The binder covered a surface of a PIN domain-containing protein from Actinomycetota where hydrophobic side chains lay between acidic loops, with the edges of several strands alongside. It was a minibinder of 67 residues that laid two helices across this face. All the structures and effects described here were computed from models of the interface, and none was measured.

Target sequence: MRVMIDTNVLLSSIIFRSSSTVSVIRASTQGPHELLLSTFVIEEARAVVARKWPKRREALEQYLLQLSFETIVTPLTPEPDLFDIRDPNDYPVLYSAIIGAADVFVTGDKDFVDVDVETPTIMTPSEFERFFSH

Starting binder sequence: SRVRRMLPFAKRLQERRGRFFDRYRRLFARRGDPDGSPEYRRVVARFEAVSRRYEREIAELEALLRQ

Folding the sequences together gives this model.
Amino acid sequence: MRVMIDTNVLLSSIIFRSSSTVSVIRASTQGPHELLLSTFVIEEARAVVARKWPKRREALEQYLLQLSFETIVTPLTPEPDLFDIRDPNDYPVLYSAIIGAADVFVTGDKDFVDVDVETPTIMTPSEFERFFSH
Amino acid sequence: SRVRRMLPFAKRLQERRGRFFDRYRRLFARRGDPDGSPEYRRVVARFEAVSRRYEREIAELEALLRQ
């Protein structure tokens, strides 16, 4: 299963060690599952850490080096005929999951619930953990 | 039990991916670029590879249920 996560899920696992987000990353990096990260999420994580936790910048880079994932290059140009979303800041994240052939997109952000796309399946970290912990 | 849960889920993912991929190709066909951009070709190749992998996984799960 191909699992993409948003920036908050990634940073919650690294910075806050939230049990549900740690479980998502752990499950997604064990076969037969694959973790996907978009270039948009990687760059946003770097920007947020540099601004909010500058002493954690090296820790973020070491974590990313150790983490097994496939990188999805986020397109620079939106494709509004493919899908639309209310918040333009969420567009690159979901677009990357869509064209990256993600099966599941894990996010705590409720703005994604109104998107009319066939795939991926959108889950919270808690929903993902319940589905895959048994 | 795990196989019984995973087979319907894998089939649903494959079906939903197929519907999206059909829509994706139709969108770009309407734009009159039969070869597509390098980005389009990469997305097509990715979806085809993922689809083939899921076909194999579904066949394996079905075989396990017959045992």
């Amino acid at each position: 299963m191909r699992v993409m996560i948003d920036t908050n899920v990634l940073l919650s696992s690294i910075i806050f060690r939230s049990s549900s987000t740690v479980s998502v990353i752990r499950a997604s990096t064990q076969g037969p599952h694959e973790l996907l990260l978009s270039t948009f999420v990687i760059e946003e994580a770097r920007a947020v850490v540099a601004r909010k936790w500058p002493k954690r910048r090296e820790a973020l880079e070491q974590y990313l080096l150790q983490l097994s994932f496939e990188t999805i290059v986020t397109p620079l140009t939106p494709e509004p005929d493919l899908f639309d979303i209310r918040d333009p800041n969420d567009y690159p994240v979901l677009y990357s999951a869509i064209i990256g052939a993600a099966d599941v997109f894990v996010t705590g952000d409720k703005d994604f619930v109104d998107v009319d796309v066939e795939t991926p399946t959108i889950m919270t970290p808690s929903e993902f953990e319940r589905f895959f912990s048994h | 039990s795990r196989v019984r849960r995973m087979l319907p889920f894998a089939k649903r993912l494959q079906e939903r991916r197929g519907r999206f991929f059909d829509r994706y190709r139709r969108l770009f066909a309407r734009r009159g670029d039969p070869d597509g951009s390098p980005e389009y070709r990469r997305v097509v190749a990715r979806f085809e590879a993922v689809s083939r992998r899921y076909e194999r996984e579904i066949a394996e799960l079905e075989a396990l249920l017959r045992q």

The starting binder served as the working design until a variant surpassed it. Every substitution was made in the binder.

The first variant had phenylalanine in place of Tyr24, which lay against target Leu82, and lysine in place of Phe28, which had no steady target contact. The predicted effect was a far looser hold. Both new residues touched target Leu82, and Phe24 reached target Phe83, but binder Phe20 lost target Leu82 and Glu118. The first helix may have settled differently, though neither substitution could be blamed alone.

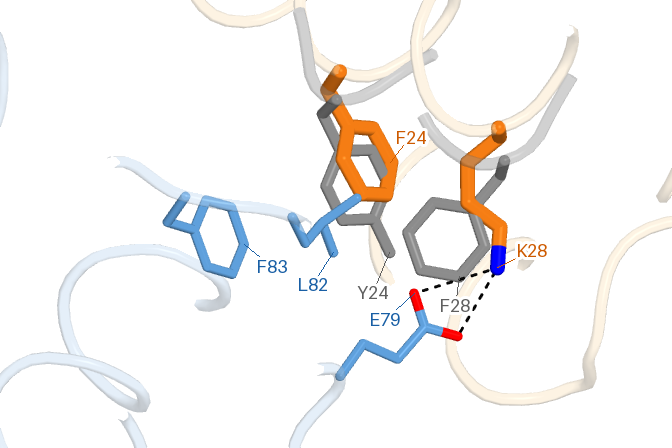
Phenylalanine in place of Tyr24 and lysine in place of Phe28, near target Glu79, Leu82 and Phe83, with old side chains gray, new ones orange and target residues blue. Here and below, any dashes link polar atoms that lie close in one sampled model; the description keeps to bonds found in a majority of the models.

Valine in place of Arg5 replaced a side chain that only grazed target Phe131 and His134. Against the working design, predicted binding was weaker. Val5 made no steady contact, and so small a loss did not explain the result.

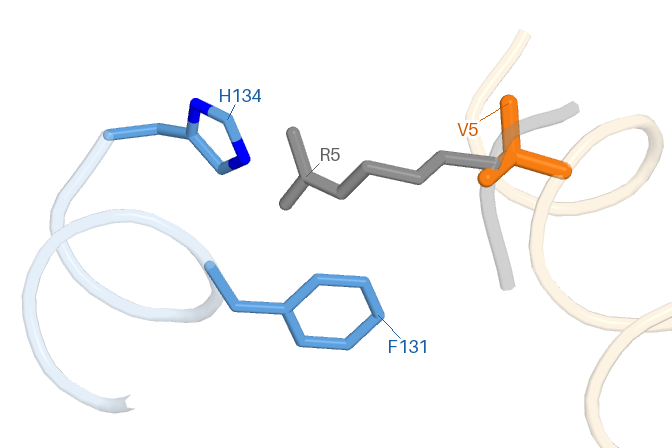
Valine in place of Arg5, with target Phe131 and His134.

Lysine in place of Arg23 came with lysine in place of Arg31. Arg23 had rested on target Leu82, hydrogen-bonded to its backbone and formed a salt bridge with target Glu118, while Arg31 had bridged to target Glu79 and Asp81. With the lysines present, modelled binding appeared diminished. Lys23 kept Leu82 but lost Glu118, and Lys31 kept only Glu79. The charge was unchanged, so arginine's longer reach and broader hydrogen-bonding head probably mattered at one or both sites.

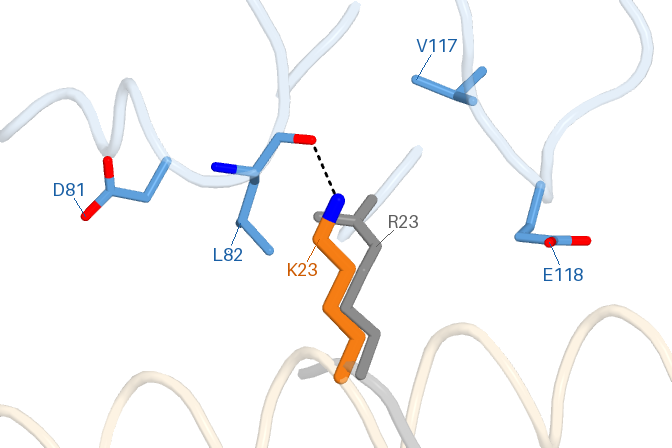
Lysine in place of Arg23, with target Asp81, Leu82, Val117 and Glu118.

The next variant had valine in place of Arg16, which touched target Glu118 and hydrogen-bonded to its backbone, and alanine in place of Val50, which leaned on target Arg2. The pair rendered the binder less potent in the prediction. Val16 touched target Glu118 and Thr119 but could not supply the hydrogen bond, Ala50 lost contact, and binder Arg23 lost its salt bridge. The missing polar links were a plausible cause.

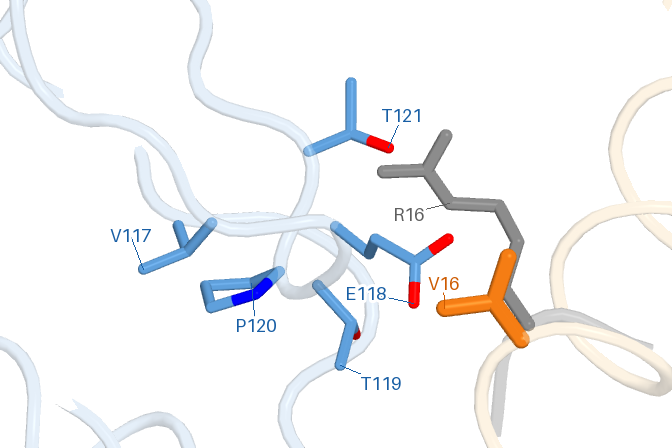
Valine in place of Arg16, with the target stretch from Val117 to Thr121.

Alanine in place of Val50 was also tried with lysine in place of Arg19, a residue that just brushed target Glu118. The computed hold was neither tighter nor looser. Lys19 brushed the same glutamate, and Ala50 lightly touched target Arg2 and Ala101. Valine therefore seemed dispensable, which suggested that position 16 lay behind the previous loss.

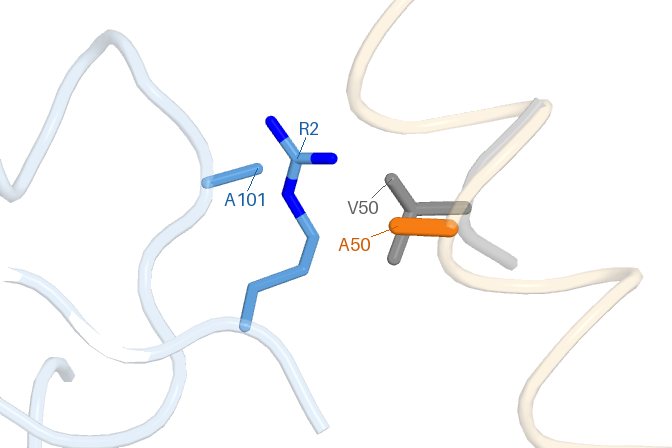
Alanine in place of Val50, with target Arg2 and Ala101.

Asparagine in place of Arg23 changed, by itself, the residue linking target Leu82 and Glu118. Compared with the working design, predicted binding was far weaker. Asn23 made no steady contact, presumably being too short, and it had no charge to attract the glutamate. Binder Arg19 took up a salt bridge with Glu118, which evidently did not compensate.

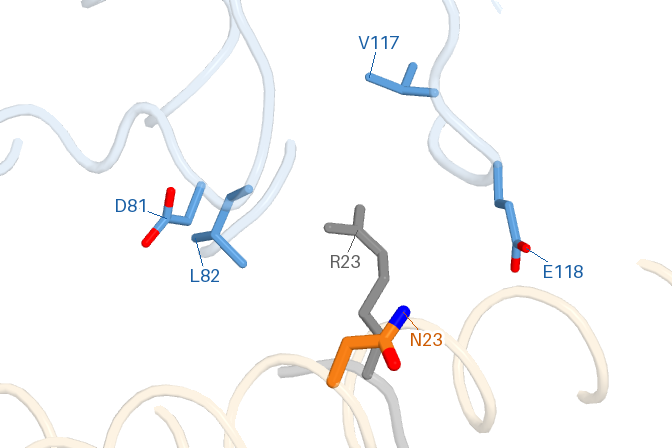
Asparagine in place of Arg23, with target Asp81, Leu82, Val117 and Glu118.

Arginine in place of Leu13, which sat against target Asp103, was combined with lysine in place of Arg46. Arg46 had bridged to target Glu70, hydrogen-bonded to the backbone of target Ile99 and covered target Gly100 and Ala101, close to the like charge of target Arg2. In their presence, modelled binding appeared greatly diminished. Arg13 touched Asp103 without forming a salt bridge. Lys46 kept Glu70 and stayed near Arg2, but lost the hydrogen bond and packing. Either site may have traded a snug fit for a poorly satisfied charge.

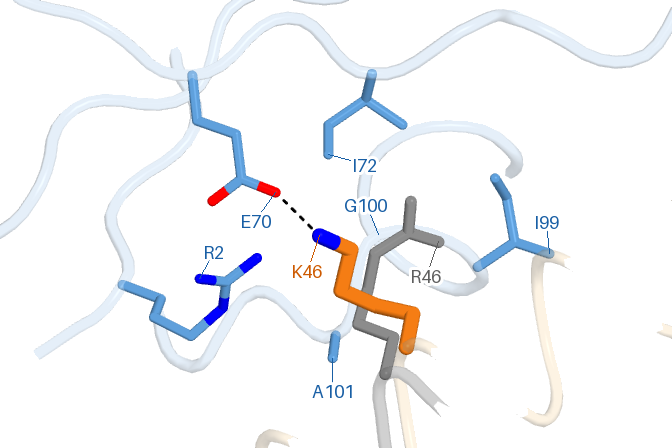
Lysine in place of Arg46, with target Arg2, Glu70, Ile99, Gly100 and Ala101.

Another variant had glutamate in place of Arg5, at the fringe by target Phe131 and His134, and isoleucine in place of Leu27, which lay across target Glu79, Asp81 and Leu82. This left the binder less potent in the model. Glu5 made no steady contact and Ile27 missed Glu79. Since replacing Arg5 alone had already been costly, the isoleucine was not necessarily responsible.

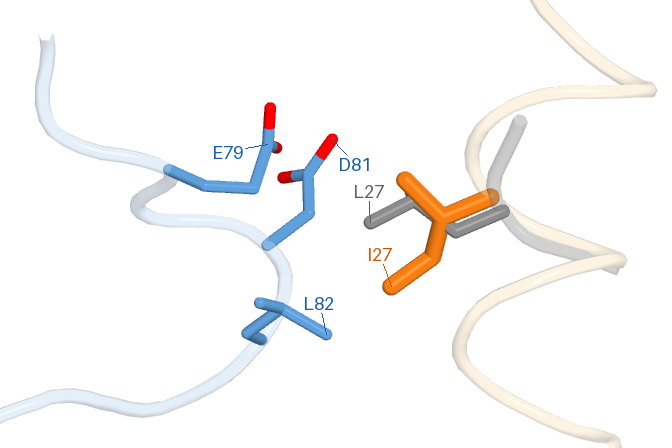
Isoleucine in place of Leu27, with target Glu79, Asp81 and Leu82.

Isoleucine in place of Leu27 was then paired with leucine in place of Arg46, altering the contacts with the target's Glu79 loop and its Glu70 and Ile99 region. The predicted hold was essentially unchanged. Ile27 again missed Glu79. Leu46 gave up the salt bridge and hydrogen bond but still covered target Gly100 and Ala101. Keeping that packing while removing a positive charge near target Arg2 may have offset the losses.

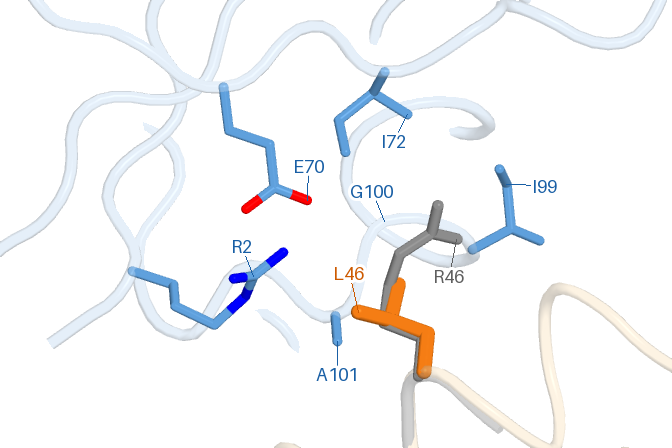
Leucine in place of Arg46, with target Arg2, Glu70, Ile99, Gly100 and Ala101.

Methionine in place of Arg5, which skimmed target Phe131 and His134, also accompanied isoleucine in place of Leu27, beside the acidic loop. Predicted binding was weaker than for the working design. Met5 found no steady partner, Ile27 touched only target Asp81 and Leu82, and binder Phe9 lost target Phe131. Every replacement of Arg5 had accompanied a decline, perhaps because its charge complemented a generally acidic target.

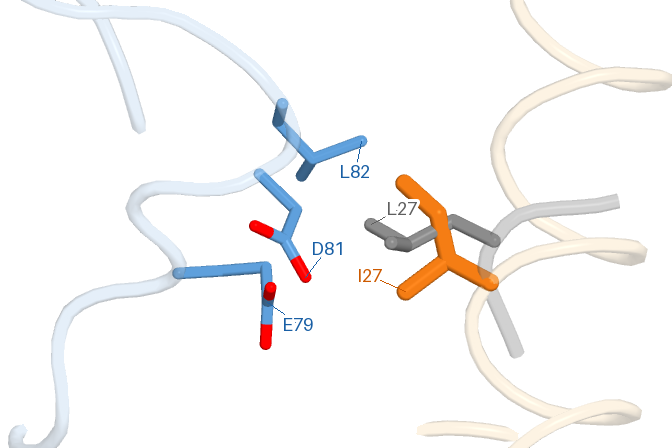
Isoleucine in place of Leu27, shown beside target Glu79, Asp81 and Leu82.

Tryptophan in place of Phe20 enlarged a residue nestled among target Leu82, Ile98, Glu118 and Thr119. With it, modelled binding appeared sharply diminished. Trp20 reached target Phe83 and Val117 but left Glu118, and binder Arg23 lost its salt bridge. The rigid double ring was probably too bulky for this hollow, despite its new neighbors.

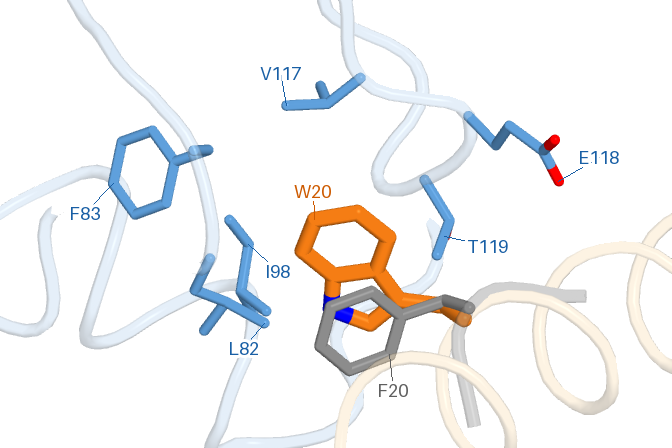
Tryptophan in place of Phe20, with target Leu82, Phe83, Ile98, Val117, Glu118 and Thr119.

Leucine in place of Arg46, the partner of target Glu70 and Ile99, was next combined with valine in place of Phe47, which rested on target Ile99 and Ala101. These made the binder far less potent in the prediction. The model could not place it reliably, so no new contacts could be read. Leu46 had been tolerated in another pairing, which cast suspicion on the smaller Val47 or on shrinking both neighbors together.

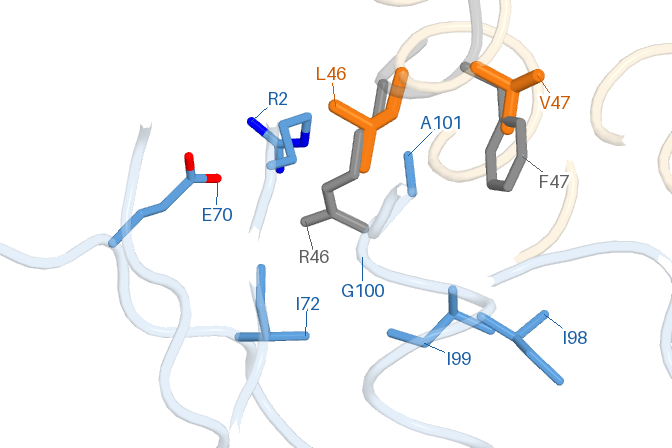
Leucine in place of Arg46 and valine in place of Phe47, with target Glu70, Ile98, Ile99, Gly100 and Ala101.

Valine in place of Leu27 shortened the side chain spanning target Glu79, Asp81 and Leu82. The computed hold was looser. Val27 no longer reached Glu79, and binder Phe20 lost target Thr119. Isoleucine had missed Glu79 too and was once tolerated, so valine's smaller overall surface was the likelier explanation.

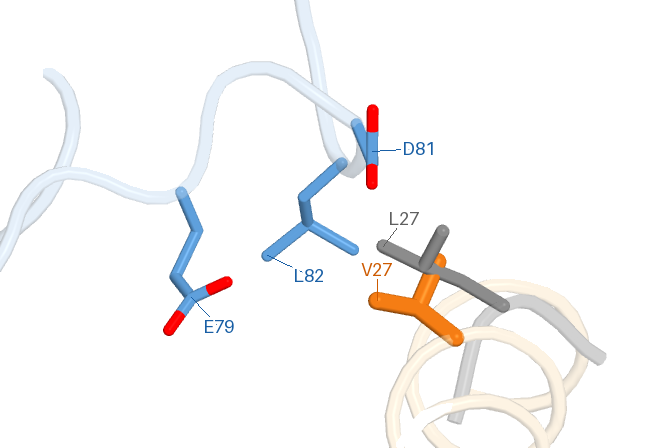
Valine in place of Leu27, with target Glu79, Asp81 and Leu82.

Methionine in place of Phe20 altered the occupant of the hollow formed by target Leu82, Ile98, Glu118 and Thr119. Against the working design, predicted binding was stronger. Met20 kept all but Glu118. Elsewhere on the binder, Tyr24 reached target Ile99, Arg23 hydrogen-bonded to the backbone of target Asp81, and the Glu118 salt bridge passed from Arg23 to Arg19. A slim, flexible side chain probably let the helix seat better. This variant became the working design.

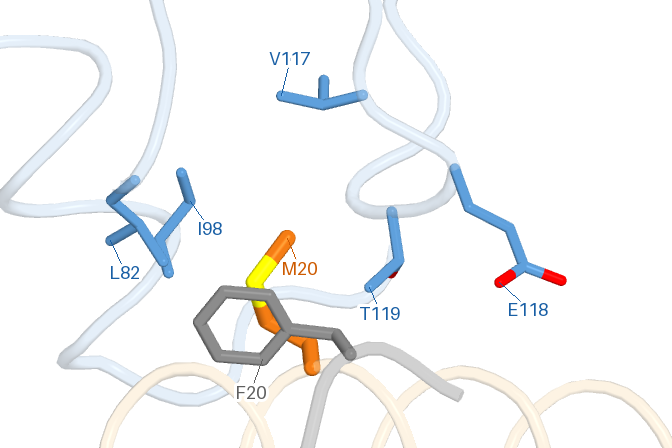
Methionine in place of Phe20, with target Leu82, Ile98, Val117, Glu118 and Thr119.

On that background came lysine in place of Arg19, now bridged to target Glu118, and tryptophan in place of Leu27, which touched target Glu79, Asp81 and Leu82. With both present, modelled binding appeared enhanced. Lys19 lay against Glu118 without a salt bridge. Trp27 kept leucine's partners, added target Pro80 and Tyr95, and hydrogen-bonded to the backbone of Pro80 and Asp81. Its broad ring and hydrogen-bond donor seemed well suited to the loop, although it was never tested alone. Both substitutions were carried into the working design.

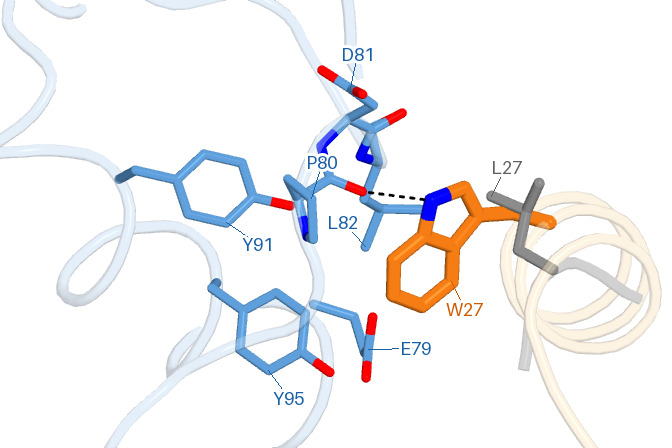
Tryptophan in place of Leu27, with target Glu79, Pro80, Asp81, Leu82, Tyr91 and Tyr95.

Tyrosine in place of Phe47 added a hydroxyl to a ring that now touched only target Ala101. It rendered the binder neither more nor less potent in the model. Tyr47 kept Ala101, touched target Ile98 and hydrogen-bonded to its backbone, while binder Arg46 lost target Ile72. The new bond may only have repaid the cost of taking the hydroxyl out of water.

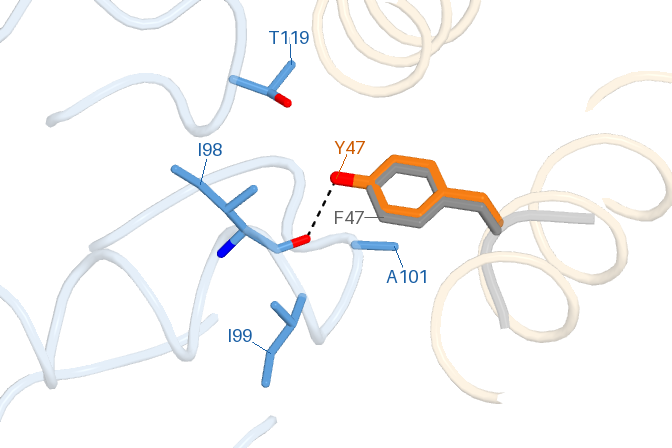
Tyrosine in place of Phe47, with target Ile98, Ile99, Ala101 and Thr119.

Isoleucine in place of Arg23 replaced a residue that, in the working design, hydrogen-bonded to the backbone of target Leu82 and Asp116, lay on target Val117 and bridged to target Glu118. The predicted hold was looser. Ile23 merely grazed Glu118, and binder Met20 and Trp27 also lost contacts, although binder Arg16 gained a salt bridge to Glu118. A short nonpolar side chain apparently could not tie the two target loops together.

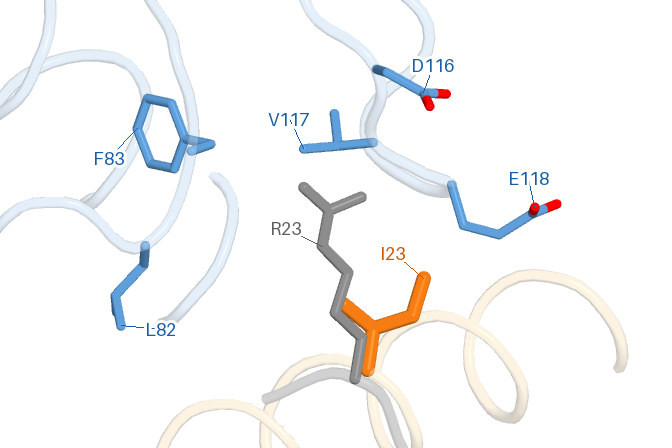
Isoleucine in place of Arg23, with target Leu82, Phe83, Asp116, Val117 and Glu118.

Tryptophan in place of Phe28, which had no steady target contact, was tried with tyrosine in place of Phe47, next to target Ala101. Predicted binding was equivalent to that of the working design. Tyr47 again hydrogen-bonded to the backbone of target Ile98, while Trp28 only skimmed target Glu79 and Tyr95, probably too lightly to matter. Neither was kept.

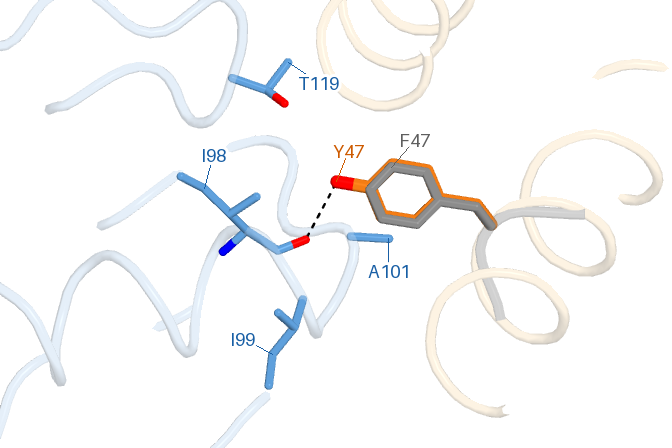
Tyrosine in place of Phe47, shown beside target Ile98, Ile99, Ala101 and Thr119.

The best design overall had lysine in place of Arg19, methionine in place of Phe20 and tryptophan in place of Leu27. Its modelled interface was confident, and it was predicted to bind far better than the starting binder.

Final binder sequence: SRVRRMLPFAKRLQERRGKMFDRYRRWFARRGDPDGSPEYRRVVARFEAVSRRYEREIAELEALLRQ

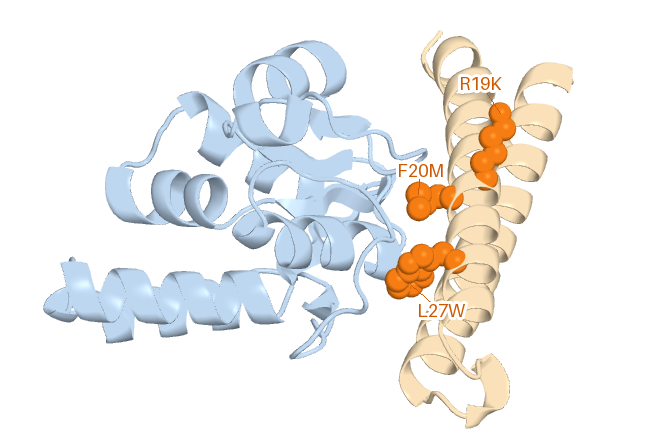
The whole final complex, with the target pale blue, the binder pale orange and the side chains that differ from the start as orange spheres.

The predictions favored a first helix that filled the gap between the target's acidic loops and bonded to their backbone. Binder position 20 did best with flexible methionine against target Leu82, Ile98 and Thr119, and position 27 with a broad aromatic ring beside target Pro80 and Tyr95. Position 23 needed arginine's reach and hydrogen bonds. Arginine also seemed worth keeping at 16 and 31, on evidence from paired substitutions, and at 5, for reasons the contacts left unclear.

On the second helix, the models favored a side chain at 46 that covered target Gly100 and Ala101, either arginine or leucine, and an aromatic ring at 47. Positions 19 and 50 tolerated modest changes. The predictions argued against tryptophan at 20, anything shorter than arginine at 23, valine at 27, and shrinking 46 and 47 together. They also disfavored the pairings of Phe24 with Lys28 and Arg13 with Lys46.